The target was a nuclear transport factor 2 family protein from Hanstruepera, possibly a single domain of the full protein.

Target sequence: MTRILLLVAIIISSTAIGQTDETKNVQAAIDTFFEGFHKGDTVLMKTVMMGKFPTQSTYRNKEGKDIIQTGDSNDLLQAIAKRTADQKWDERLLDYVIKVDGNMASAWTPYEFWFNGNFSHCGVNSFQLFHDNGQWKIVYLIDSRRRSDCEANKG

Its site combined a helical surface (including D75, L76, Q78, A79 and K82), strands bearing aromatic and polar side chains (Y59, N61, Q69, W89, F113, F115, F119, S120 and R145), and loops carrying K62, Q87 and R147.

The starting design was a 79-residue minibinder: DELDEELAIRVRYIAQMQGPNGNKDELKQALKSLLKSTGDLSDDALKEANAIIDNFDADDEDAINEAAEKVKDAVKKHR

Predicted complex (target, then binder):
Amino acid sequence: MTRILLLVAIIISSTAIGQTDETKNVQAAIDTFFEGFHKGDTVLMKTVMMGKFPTQSTYRNKEGKDIIQTGDSNDLLQAIAKRTADQKWDERLLDYVIKVDGNMASAWTPYEFWFNGNFSHCGVNSFQLFHDNGQWKIVYLIDSRRRSDCEANKG
Amino acid sequence: DELDEELAIRVRYIAQMQGPNGNKDELKQALKSLLKSTGDLSDDALKEANAIIDNFDADDEDAINEAAEKVKDAVKKHR
């Protein structure tokens, strides 16, 4: 009886810890990405990026048309590396909604972007990640952005 | 070796990040300082690119993207 109860407890604990740890590990990868983003540290950003991957950004133009733009992660890294010290980029994540399935994860992160202490825009990041040899790495990023109907500029 | 493309990317990101809640004159001066500090631009490229920066509508996402492409084209044309 005692050995059977210990095995059941180990299984339950391993399942709970494994699920909780992987959600936290995915969030930590996102936080590392934004730490590098905010500091202009592209070496740090690359530690949670799976090589070169596509990036996309969406908005609605003045004519009411929905637009999507496609670039890649090297374009983003160049912009980060070439930013001057007087250009303080501050992307504030408002929430994390993370789903993990084995070696794949997605992260939904509503955000506000502030430039030099002034509100700029809001939107949502949708990250896709792969568990690469014990490390979660971004393999795709799409965001939406808008300059109205944001929490920071309601009123 | 792709200076024109790198400049277009940086123009786009700076203008998008500052957005309409920023000071338009400060944005345009920051972009012109970026062009001046690049060091590899011909005088004709710099003149044309500065004119593009002076005249685009910084509140219009499409105008930002168009200005970035025009800067790329000006740099490429005067290489």

It faced the target with helix 1, helix 4 and adjoining loops. All structures were computed, and every ranking reflects a prediction about the interface, with no binding measured. Each step was made on the best design so far, the baseline, and compared with it.

The first step was E61→D in helix 4, where the binder's glutamate lay against target Y59 and formed salt bridges with R145 and R147. The variant ranked about the same and was not kept. Aspartate made the same contacts, suggesting that either acid could reach the arginines. Elsewhere, binder N21 lost its hydrogen bond to the backbone of target F119.

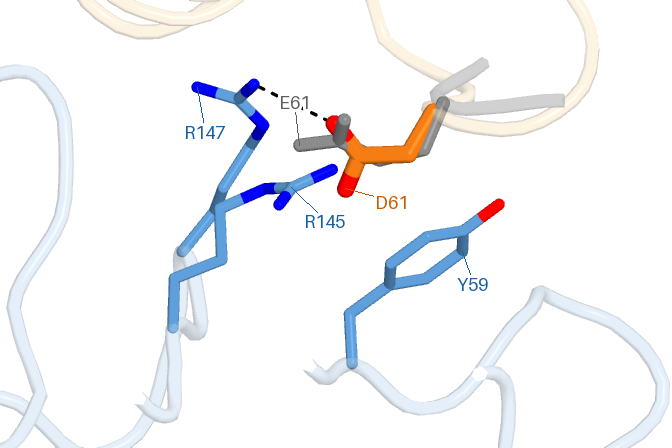
E61→D beside target Y59, R145 and R147, with the old side chain gray, the new one orange and target residues blue. Dashes in these pictures mark polar contacts in a single prediction; some don't hold up in repeat predictions, and the text doesn't count them.

D60→G removed a binder loop side chain that rested against target K62. This design ranked far worse, and its placement on the target was too uncertain to read contacts from. Glycine may have loosened the loop leading into helix 4, besides giving up an acid near the lysine.

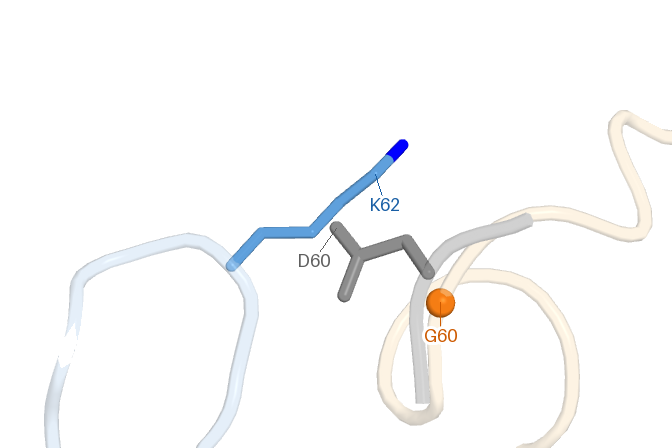
D60→G with target K62.

Next came M17→Q + N65→H. Binder M17 sat against target W89 and F113, with a backbone hydrogen bond to S120, while binder N65 hydrogen-bonded to target Y59 and Q69. The pair ranked worse, and the model could not place it reliably. A polar amide plausibly suited the aromatic patch less well than methionine, but the histidine could also have been responsible.

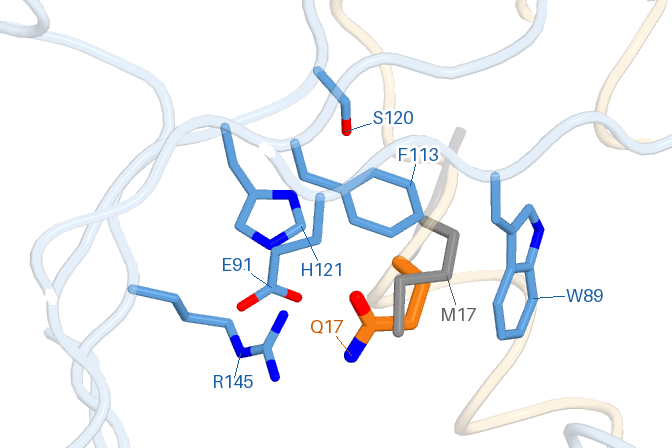
M17→Q among target W89, E91, F113, S120, H121 and R145.

N65→Y, on its own, replaced the helix 4 asparagine that hydrogen-bonded to target Y59 and Q69. It ranked far better and became the baseline. The tyrosine lay against both residues, and its broad ring probably covered this strand surface more fully than the small amide. Binder M17 also reached target F37, binder D62 settled against target Y59, and binder Q16 gained a backbone hydrogen bond to target H121.

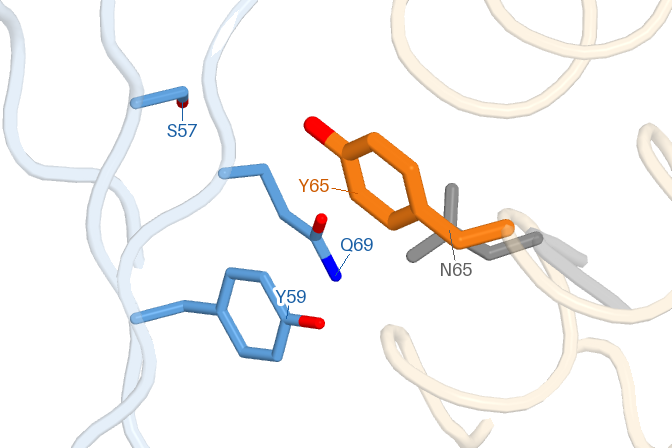
N65→Y with target S57, Y59 and Q69.

D57→R + D60→E altered the binder loop facing target K62, where D57 made a salt bridge and D60 a side-chain contact. The result ranked worse. E60 still touched the lysine, but R57 put a positive charge beside it, and trading attraction for repulsion was the likeliest cause. Binder Y65 gained a hydrogen bond to target R145, while the recent contacts with target F37 and H121 disappeared.

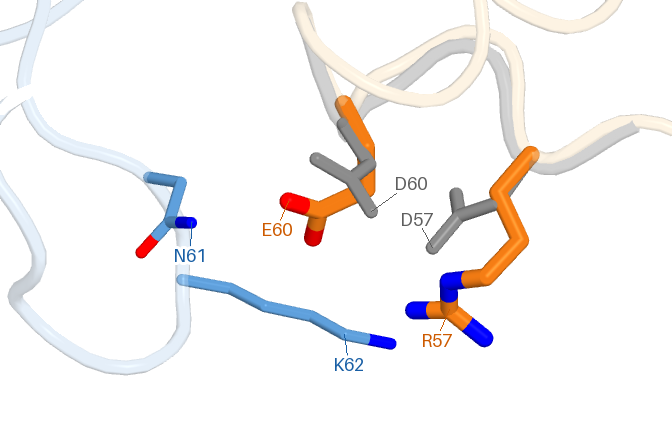
D57→R + D60→E near target N61 and K62.

E6→A + D57→E changed two binder acids. In the baseline, E6 touched target Q78 and formed a salt bridge with K82, and D57 paired with target K62. The baseline stayed, as this variant ranked worse. A6 only grazed target Q78, and E57, despite keeping the charge, hardly met target K62. Binder R10 also lost its hydrogen bond to the target K82 backbone. Either broken salt bridge might explain the decline.

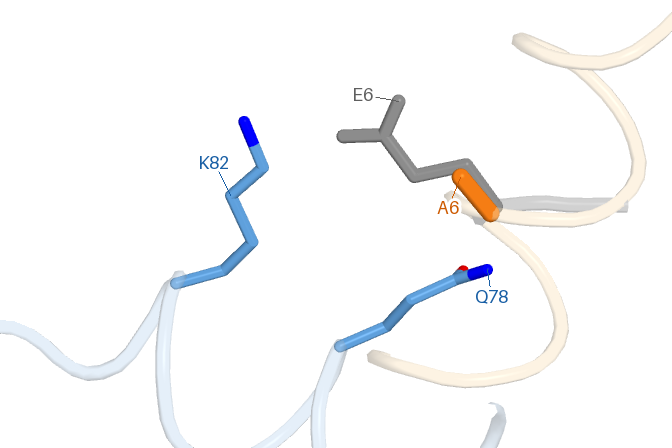
E6→A with target Q78 and K82.

In Y13→W + E61→H, the outgoing tyrosine lay along target D75, L76 and A79, and the glutamate touched target Y59 and paired with R147. Together these ranked far worse. W13 contacted target L76, A79 and W89 but left D75, while H61 touched target Y59 and R145 without a salt bridge. Binder Q16 and M17 lost contacts too. The bulkier ring may have displaced helix 1, or the arginines may have needed an acidic partner.

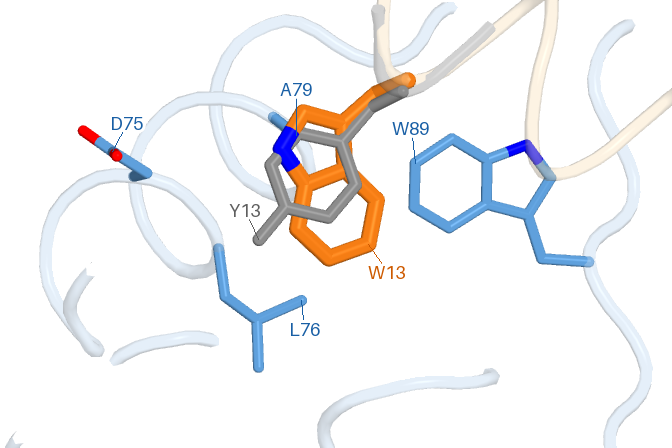
Y13→W with target D75, L76, A79 and W89.

I14→M + Q16→L followed, both in helix 1. Binder I14 touched target Q87, and binder Q16 leaned on target R145 and made backbone hydrogen bonds to H121 and R147. This combination ranked better, and both substitutions joined Y65 in the baseline. M14 kept the contact with target Q87, and L16 kept that with R145 without the hydrogen bonds.

Around them, binder R12 gained a salt bridge to target D75, binder Y13 reached target W89, and binder G19 made a backbone hydrogen bond to target S120, although binder E61 lost its salt bridge to target R147. Leucine may have suited the hydrocarbon stretch of the arginine and helped helix 1 settle, but neither substitution was tested alone.

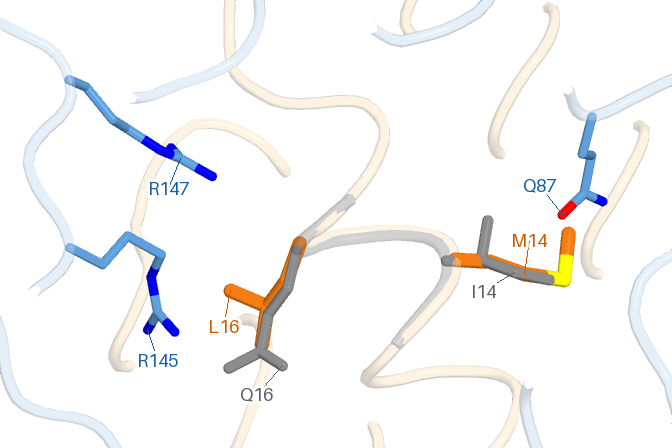
I14→M + Q16→L with target Q87, R145 and R147.

Y13→L + Y65→N exchanged two binder tyrosines. Y13 spanned target D75, L76, A79 and W89, while Y65 covered target Y59 and Q69 and hydrogen-bonded to R145. The design ranked far worse. L13 reached only target W89, N65 returned to its original hydrogen bonds, and the salt bridge from binder R12 to target D75 vanished. Undoing the earlier gain at position 65 probably contributed, so the cost of the leucine remained uncertain.

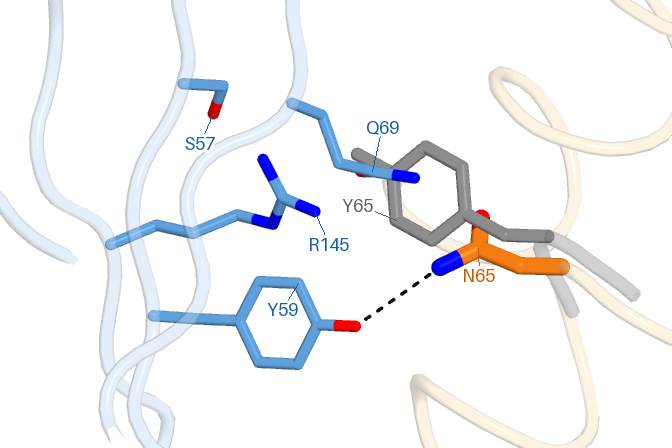
Y65→N with target S57, Y59, Q69 and R145.

E2→D + E5→K involved residues near the binder's N-terminus that had no consistent contact with the target. The ranking was essentially unchanged, and the baseline stood. Neither new side chain engaged the target, which probably explains why even a charge reversal was tolerated.

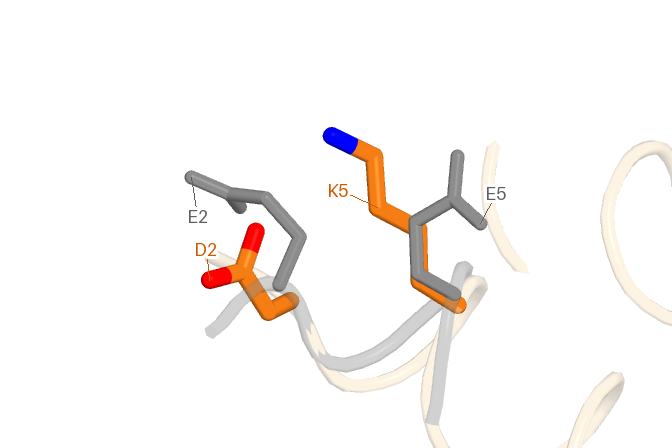
E2→D + E5→K, with no target residue near enough to draw.

A58→P replaced a binder loop alanine that just brushed target R147. It ranked level with the baseline and was set aside. The loop apparently accommodated the rigid proline, whose backbone hydrogen-bonded to target R147 without evident benefit.

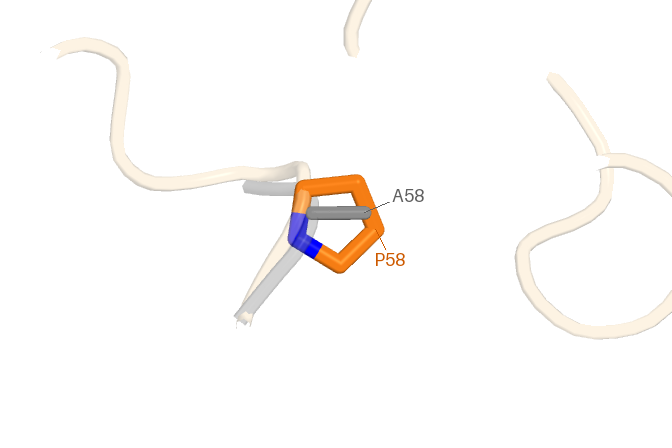
A58→P, with no target residue close enough to be shown.

A8→S changed a helix 1 residue that made no regular contact with the target. The two versions ranked alike, so alanine stayed. Serine also remained clear of the target, presumably leaving its hydroxyl nothing to add to the interface.

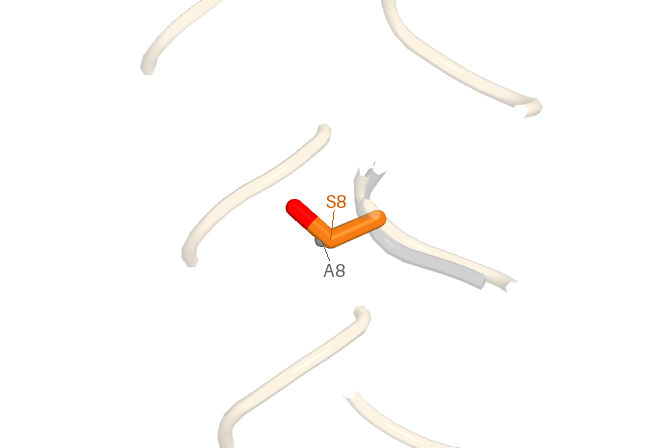
A8→S, with no target residue in drawing range.

Next was R10→Q + Q18→P. Binder R10 lay against target K82 and hydrogen-bonded to its backbone, while binder Q18 touched target F115 and made a backbone hydrogen bond to S120. The pair ranked about the same and was not adopted. Q10 stayed against target K82 and hydrogen-bonded to Q78 and the A79 backbone. P18 kept target F115, now also touched by binder M17, but lost the bond to S120. Gains and losses may have balanced.

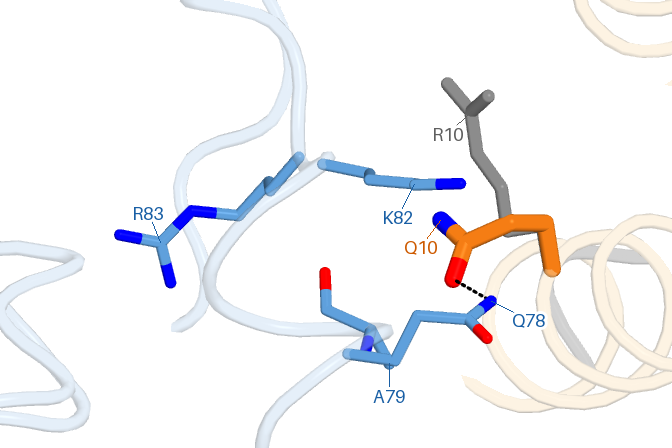
R10→Q with target Q78, A79, K82 and R83.

E2→D was then tried alone, at a binder position with no lasting target contact. The ranking held steady and the baseline was retained. Aspartate was likewise uninvolved, consistent with this terminus lying outside the interface.

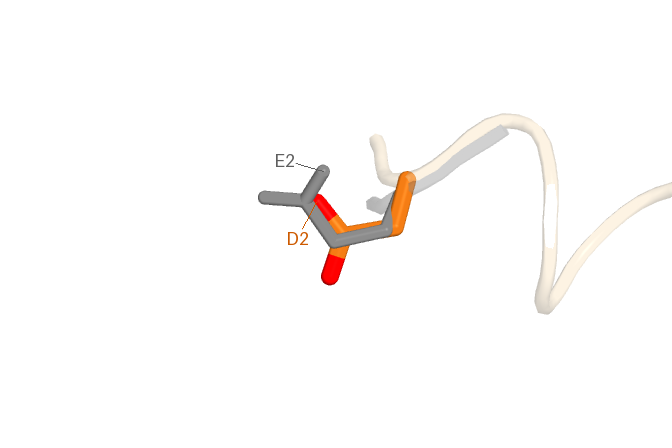
E2→D, with no target residue near enough to appear.

D4→E + Q18→P combined a binder position away from the target with the glutamine that met target F115 and S120. It ranked no better or worse and was left behind. E4 stayed out of contact, and P18 again kept target F115 while losing the S120 bond. Proline was perhaps tolerated because helix 1 ended here. Binder Y65 also lost its hydrogen bond to target R145 without evident cost.

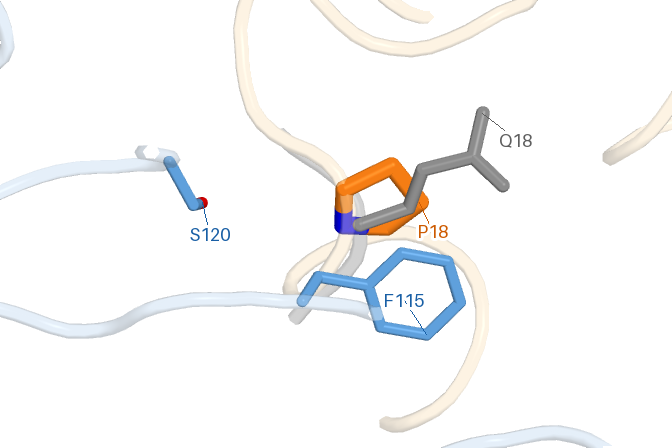
Q18→P with target F115 and S120.

N21→F + Y65→F replaced a binder loop asparagine that hydrogen-bonded to the target F119 backbone, and the tyrosine that met target Y59, Q69 and R145. This variant ranked far worse. F21 only skimmed target F119 and N153, while F65 kept the ring contacts but could not hydrogen-bond to R145. Binder Y13 also left target W89, and binder M14 left target Q87. Both lost hydrogen bonds had disappeared harmlessly in earlier steps, though separately, so neither alone explained the drop.

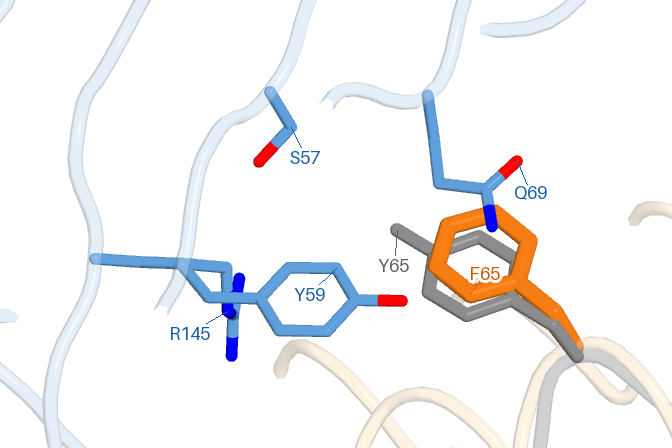
Y65→F with target S57, Y59, Q69 and R145.

D62→N + Y65→F changed neighboring side chains on helix 4. Binder D62 hydrogen-bonded to target Y59 and N61, close to the like-charged E63, and binder Y65 contacted target Y59, Q69 and R145. The design ranked far worse, with no dependable binding arrangement predicted. Any relief of repulsion from target E63 was evidently insufficient. Two large declines sharing F65 suggested that the tyrosine hydroxyl mattered, although that substitution was never isolated.

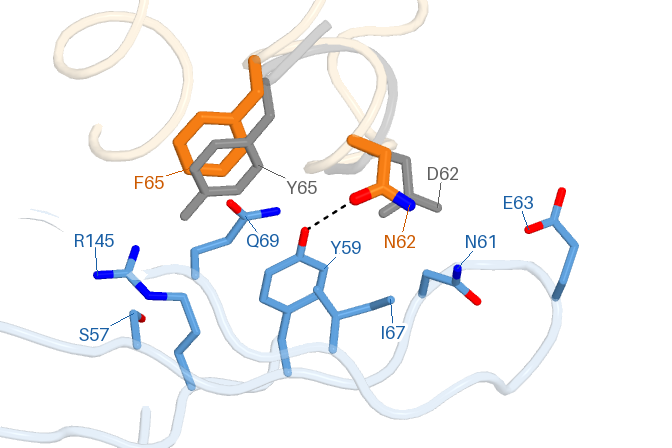
D62→N + Y65→F with target S57, Y59, N61, E63, I67, Q69 and R145.

A15→L enlarged a helix 1 residue that lightly touched target R147. It ranked worse and was dropped. Leucine made no more of that contact, and backbone hydrogen bonds shifted: binder L16 gained them to target R145 and R147, while binder G19 and D59 lost theirs to target S120 and R147, respectively. The added bulk may have disturbed nearby loops, but the contacts gave no clear explanation.

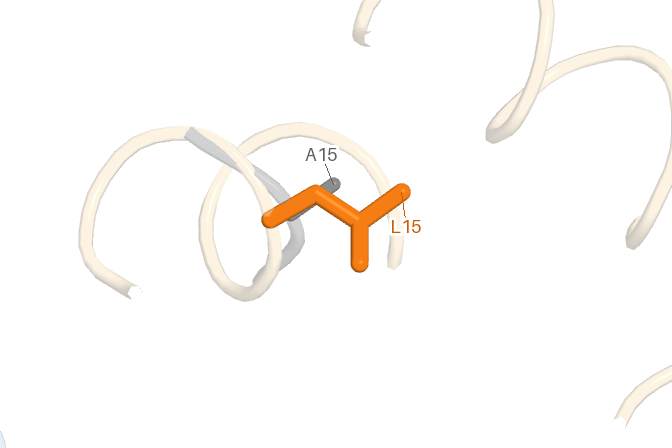
A15→L, with no target residue close enough to draw.

The best design overall carried I14→M + Q16→L + N65→Y. It ranked far better than the start, and its interface was predicted with confidence.

Final sequence: DELDEELAIRVRYMALMQGPNGNKDELKQALKSLLKSTGDLSDDALKEANAIIDNFDADDEDAIYEAAEKVKDAVKKHR

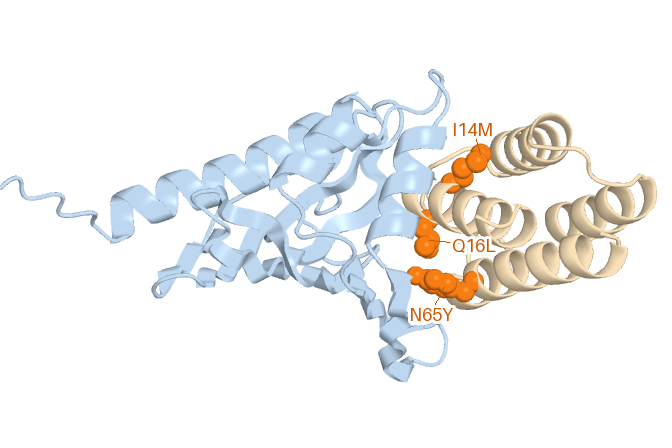
The final complex, with the target pale blue, the binder pale orange and side chains differing from the start as orange spheres.

For this target, the predictions favored tyrosine at binder position 65, lying over target Y59 and Q69 with its hydroxyl near R145. This was the only gain traced to a single substitution. On helix 1, they favored M14 and L16 together, against target Q87 and R145. The best design also kept Y13 across target L76, A79 and W89, and M17 against target W89 and F113, though alternatives at those positions were tried only in pairs.

The predictions also favored acids facing the target's basic residues: binder D57 and D60 by target K62, and binder E61 by target R145 and R147, where aspartate served equally well in the starting design. Binder E6 near target Q78, N21 at the target F119 backbone and D62 at target Y59 and N61 seemed worth keeping, on evidence from paired substitutions. Binder positions 2, 4, 5, 8, 10, 18 and 58 tolerated the changes tried. The clearest things to avoid were glycine at 60 and leucine at 15, followed, less certainly, by a positive charge at 57 and phenylalanine at 65.